# Editing a minibinder against a Bacteroidales PbsX family transcriptional regulator

Target sequence: MNERINEKIKFSVTRWDETAIEEEREQFPVKKAHVEYELTGNLKGKAYVEYLLDYVNENRNDGHLSTANVLGFLVFEGEYKGEKCSFVASEQGLFDKGQLECPGKIIRGTGYFTDKKGQYSYAFEEEESYILLELN

Starting binder: MKSYADELIEELKKLEGTTFNEINDKFMQFKGKLDKEDEKKLIAFLRKYYAGSAILAFFLVFLLRKFMKEYGKQ

All structures and outcomes here are computed predictions, not measurements of binding.

## 1. K69R

K69, on the binder's fourth helix, packs against the target's E127 and forms a salt bridge with it. Does K69->R enhance binding over the reference, the best design so far?

No, predicted binding is about the same, so the starting design remains the reference. Arginine bridges to both E127 and E128, but an extra charge pair may be worth little in competition with water.

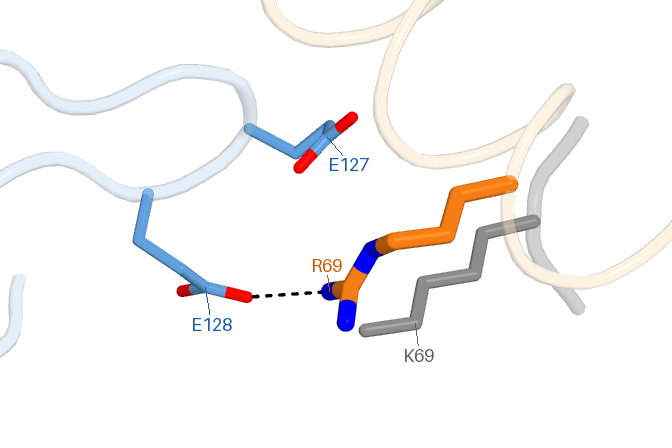
K69->R beside the target's E127 and E128, with the old side chain gray, the new one orange and target residues blue. Throughout, dashed lines are the polar contacts of just the one model drawn; the discussion ignores those that don't recur across predictions.

## 2. F58L and K69P

On that helix, F58 rests against the target's F95, G98 and F124, while K69 pairs with E127. Will F58->L with K69->P let the binder engage the target more strongly?

No, far less strongly by prediction, and the pair is dropped. No reliable bound arrangement emerges. Leucine removes an aromatic ring, and proline removes a charge and can disrupt a helix, so either could be responsible.

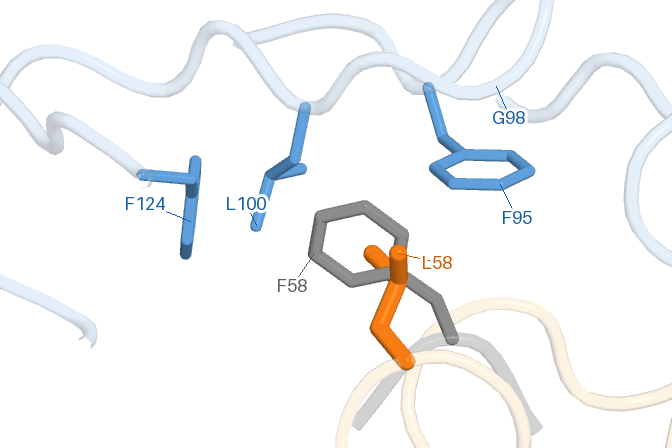
F58->L overlaid on the reference, with the target's F95, G98, L100 and F124.

## 3. F62R

The binder's F62 lies against the target's F124 and the acidic loop and strand residues E126, E127 and E128. Does F62->R compromise recognition?

No, predicted recognition improves, and this becomes the reference. Arginine keeps the F124 contact and hydrogen-bonds to S129 and the backbone of E126 and E128, while the binder's I55 gains contact with L100. A long, positive side chain probably suits this acidic stretch better than a nonpolar ring.

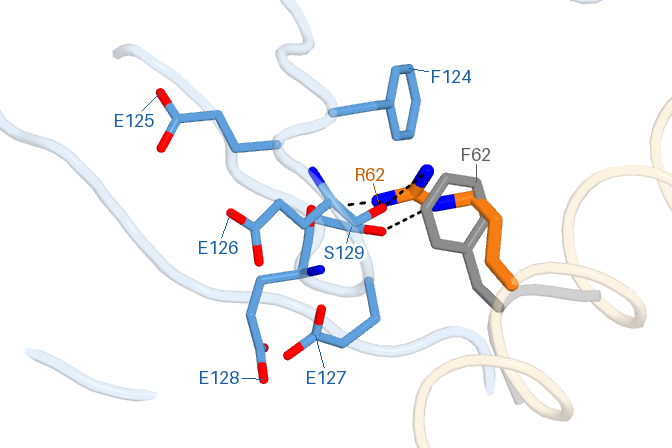
F62->R with the target's residues F124 through S129.

## 4. R62D and K66R

Beside the binder's newly placed R62, K66 touches the target's E127 and bridges to E128. What happens to binding with R62->D and K66->R?

Predicted binding deteriorates sharply, and neither edit is kept. R66 retains the bridge, but D62 holds only the hydrogen bond to S129, and the binder's F20, A54 and I55 also lose contacts. A negative charge among glutamates is the likelier cause, though the edits are not separated.

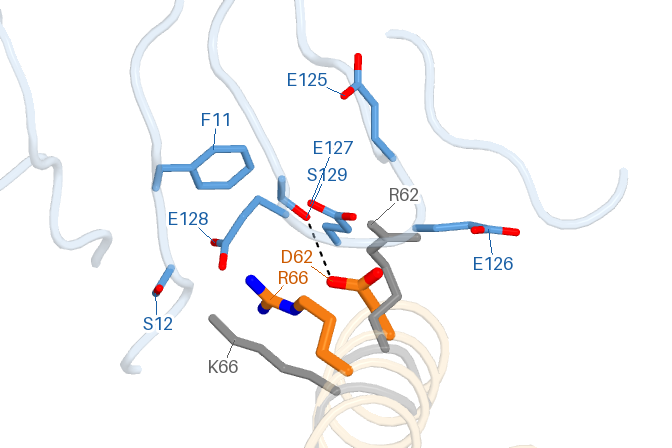
R62->D and K66->R near the target's F11, S12 and E125 through S129.

## 5. A51V and F59Y

The binder's loop residue A51 touches the target's R60, and its helical F59 sits against F11, V13, W16, L100 and F124. In what direction, if any, would A51->V with F59->Y move binding?

Predicted binding stays put, as does the reference. Both new residues keep the same partners, although I55 and K69 each lose a packing contact. The hydrophobic patch appears to tolerate tyrosine's hydroxyl.

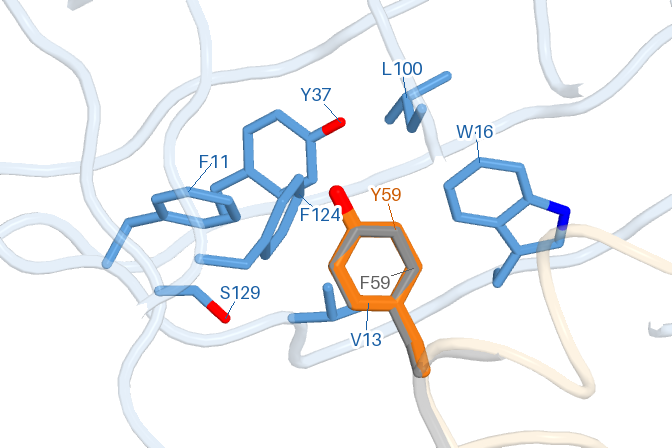
F59->Y among the target's F11, V13, W16, L100 and F124.

## 6. A54I and F58Q

The binder's A54 touches the target's G63 and F95 and hydrogen-bonds through its backbone to Y55, while F58 covers F95, G98 and F124. Do A54->I and F58->Q enhance binding?

No, predicted binding falls steeply, and both are discarded. The binder finds no convincing placement. Isoleucine may crowd a tight spot, glutamine may fail to replace the aromatic packing, or both.

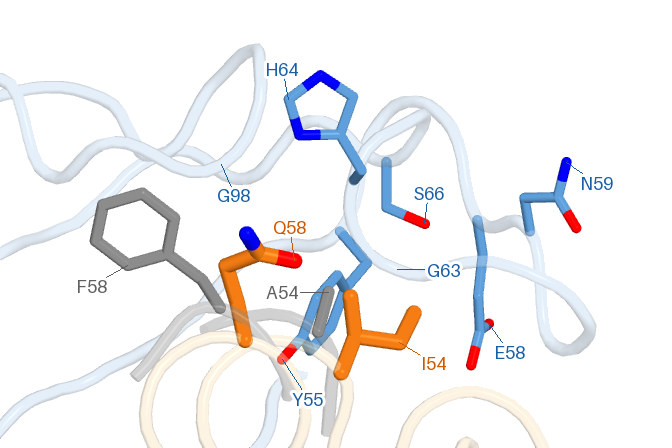
A54->I and F58->Q near the target's Y55, G63, H64, S66 and G98.

## 7. T19E and F59Y

T19, in a binder loop, only grazes the target's T14, whereas F59 fills the patch around W16. Will T19->E with F59->Y let the binder engage more strongly?

Yes, more strongly in the model, and both edits enter the reference. E19 packs against the target's R15 and forms a salt bridge with it, and neighboring T18 gains hydrogen bonds to W16's backbone and D17. Y59 keeps the old ring's partners, while I55 loses L100. The new charge pair is a plausible explanation, but neither edit is tested alone.

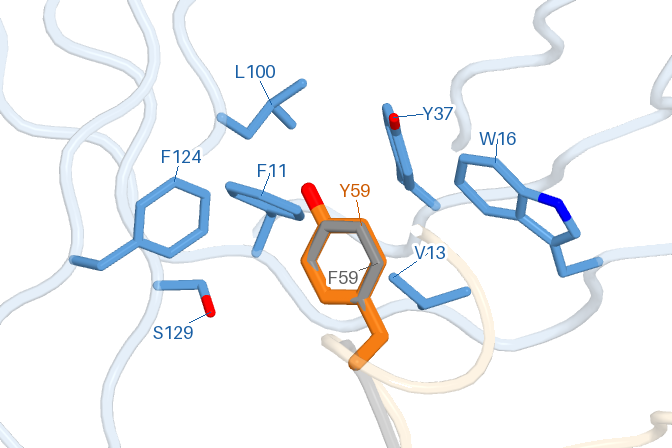
F59->Y with the target's F11, V13, W16, Y37, L100 and F124.

## 8. G52Y and I55Y

The binder's loop residue G52 makes a backbone hydrogen bond to the target's K31, and I55 packs against W16 and F95. Do G52->Y and I55->Y compromise recognition?

Yes, predicted recognition suffers, and the reference stands. The K31 bond survives and the tyrosine at 55 additionally reaches L53, V70 and L100, but the binder's A54 loses G63. The mostly richer contacts do not explain the decline. Crowding or the loss of glycine's backbone freedom might.

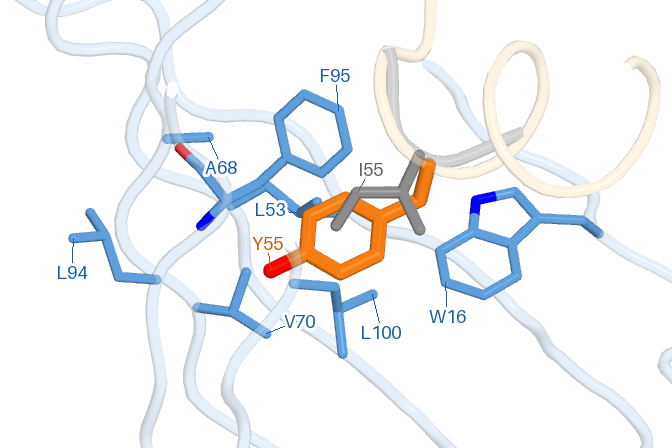
I55->Y among the target's W16, L53, V70, F95 and L100.

## 9. A54F

The binder's small A54 sits against the target's G63 and F95, its backbone bonded to Y55. What happens to binding with A54->F?

Binding probably deteriorates, so alanine stays. The ring adds packing with the target's Y55, S66, T67 and A68, but the backbone bond disappears, and the binder's R47 and K48 lose their packing on D62 and N61. The bulk seems to unseat its neighbors.

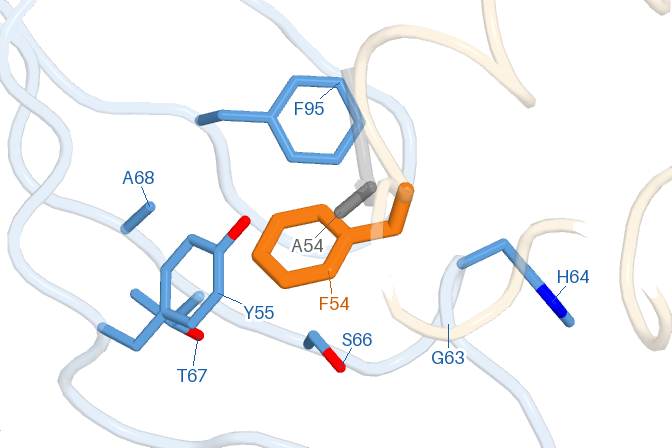
A54->F with the target's Y55, G63, S66, T67, A68 and F95.

## 10. A54Y

The same binder alanine still faces the target's Y55, G63 and F95. In what direction, if any, would A54->Y move binding?

Steeply downward, by prediction, and the edit is dropped. Tyrosine preserves the backbone bond and reaches E58 and S66, but leaves F95. R47 and K48 again lose packing, and R47 also loses its backbone bond to G63. Both rings seem too large to let the binder settle against this region.

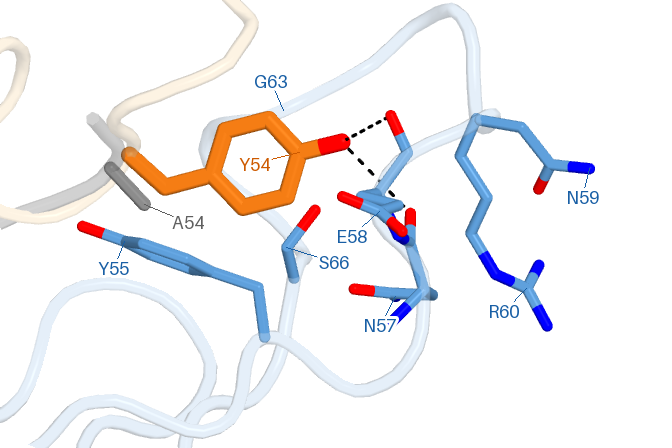
A54->Y beside the target's Y55, E58, G63 and S66.

## 11. K69R

In the current reference, K69 still pairs with the target's E127. Does K69->R enhance binding in this setting?

No, computed binding is essentially unaltered, and lysine stays. Arginine now bridges to E126, E127 and E128, which again suggests that extra salt bridges here add little.

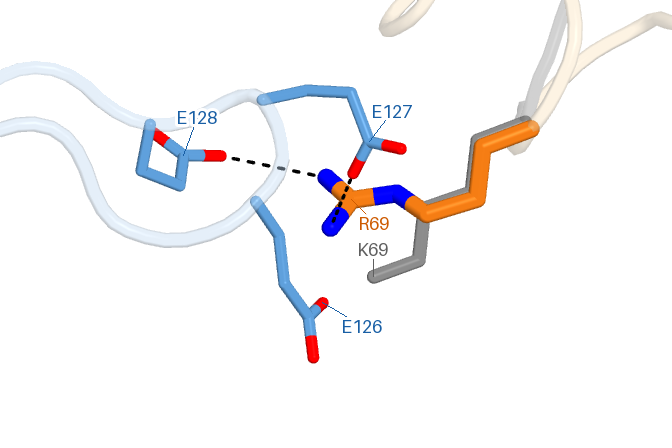
K69->R with the target's E126, E127 and E128.

## 12. L56V

L56, on the binder's fourth helix, packs against the target's W16. Will L56->V let the binder engage more strongly?

No, far less strongly in the prediction, so leucine is retained. Valine still touches W16, and the contacts do not account for the drop. Its shorter side chain may cover the ring less well, and its branching near the backbone is less favorable in a helix.

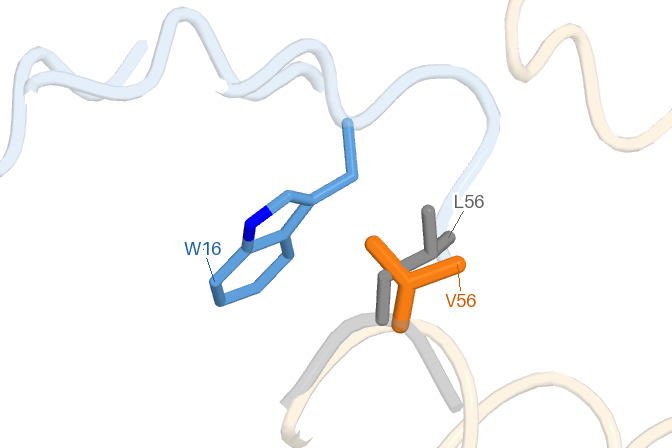
L56->V against the target's W16.

## 13. R62K

The binder's R62 packs on the target's F124 and E127 and hydrogen-bonds to S129 and the backbone of E126 and E128. Does R62->K compromise recognition?

No, predicted recognition is about the same, and arginine remains. Lysine keeps F124 and bonds to the backbone of E125 and E126, while the binder's R65 settles against E126 and E127. Length and positive charge seem to matter more than the exact bonds.

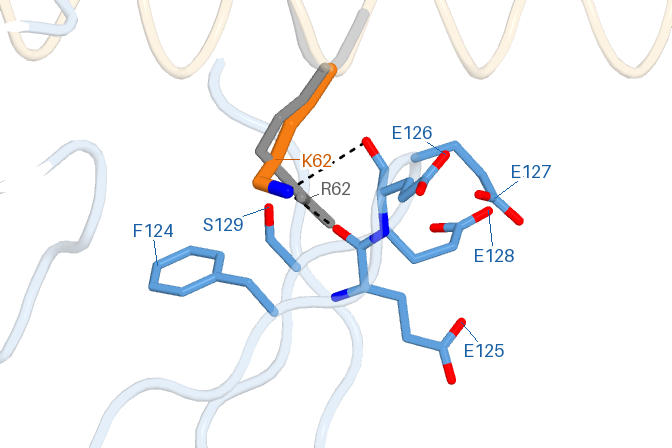
R62->K with the target's residues F124 through S129.

## 14. R65Q

R65, on the binder's fourth helix, only brushes the target's E127. What happens to binding with R65->Q?

Binding probably stays level, leaving the reference unchanged. Glutamine is just as peripheral, so this particular charge appears dispensable.

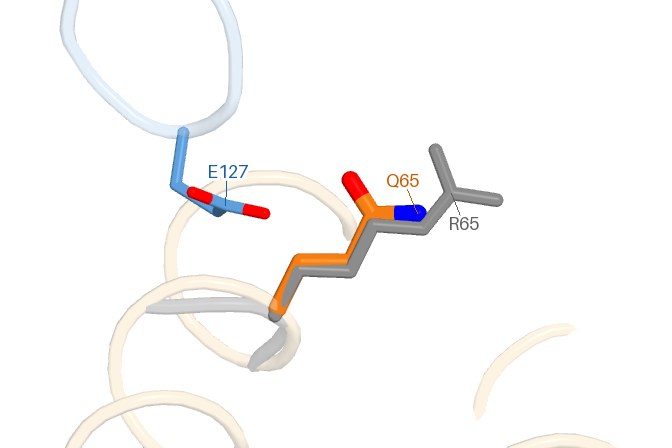
R65->Q near the target's E127.

## 15. Y59I

The binder's Y59 spans the target's F11, V13, W16, L100 and F124. In what direction, if any, would Y59->I move binding?

Far downward, according to the model, and tyrosine stays. Isoleucine reaches only V13. Hydrophobicity alone seems insufficient for a patch that either phenylalanine or tyrosine can span.

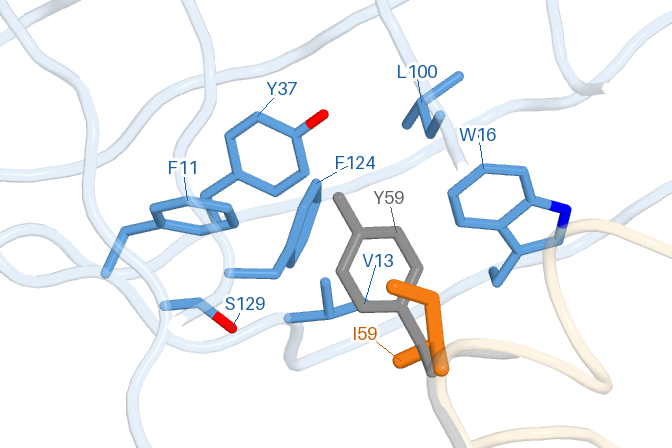
Y59->I among the target's F11, V13, W16, L100 and F124.

## 16. L56M

The binder's L56 has the target's W16 as its packing partner. Does L56->M enhance binding?

Yes, predicted binding improves, and the edit is kept. Methionine also packs on W16, while the binder's T18 trades its earlier hydrogen bonds for a backbone-to-backbone bond with W16 and packing on W16 and D17. That bond also appears with valine, so it is unlikely to explain the gain alone. A longer, flexible side chain may simply fit the tryptophan better.

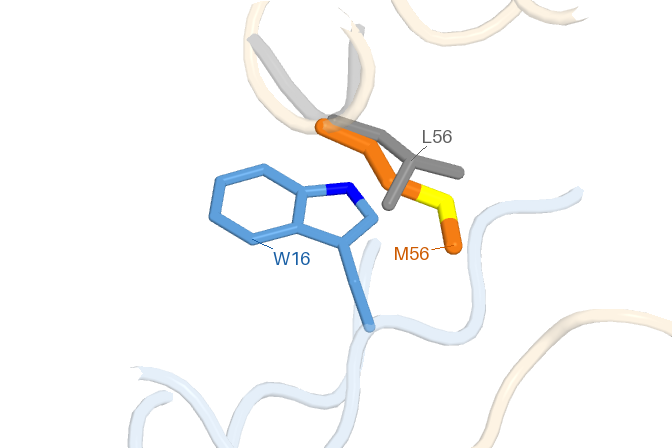
L56->M against the target's W16.

## What does this target want from a binder?

The best design carries T19->E, L56->M, F59->Y and F62->R. It is predicted to bind far better than the start, with a confidently modelled interface.

Final binder: MKSYADELIEELKKLEGTEFNEINDKFMQFKGKLDKEDEKKLIAFLRKYYAGSAIMAFYLVRLLRKFMKEYGKQ

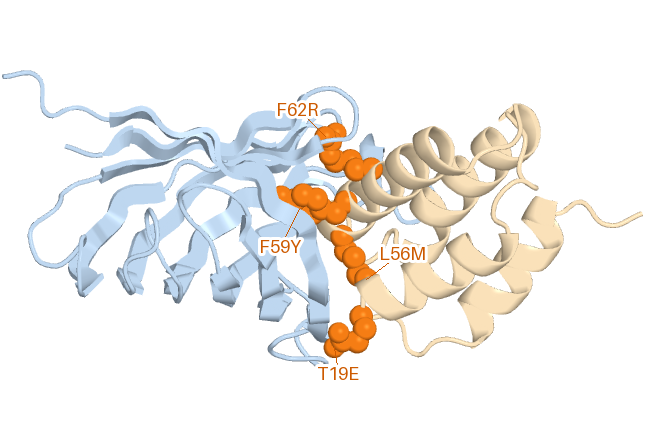
The final complex, with the target pale blue, the binder pale orange and side chains that differ from the start as orange spheres.

The predictions favor a helix that covers the target's hydrophobic surface, with an aromatic ring at binder position 59 over F11, V13, W16 and F124, and methionine at 56 against W16. They also support keeping the binder's G52, I55 and F58, although these are only changed alongside other edits.

Around that core, they favor a long, positive side chain at binder position 62, facing the target's acidic E125 to E128, and possibly glutamate at 19, opposite R15. Position 54 does best staying small. Extra salt bridges from 69 bring no predicted gain, and 65 tolerates losing its charge.

The predictions argue against bulky rings at 54, valine at 56, isoleucine at 59 and, less certainly, a negative charge at 62. Throughout, they reward fit more than additional contacts.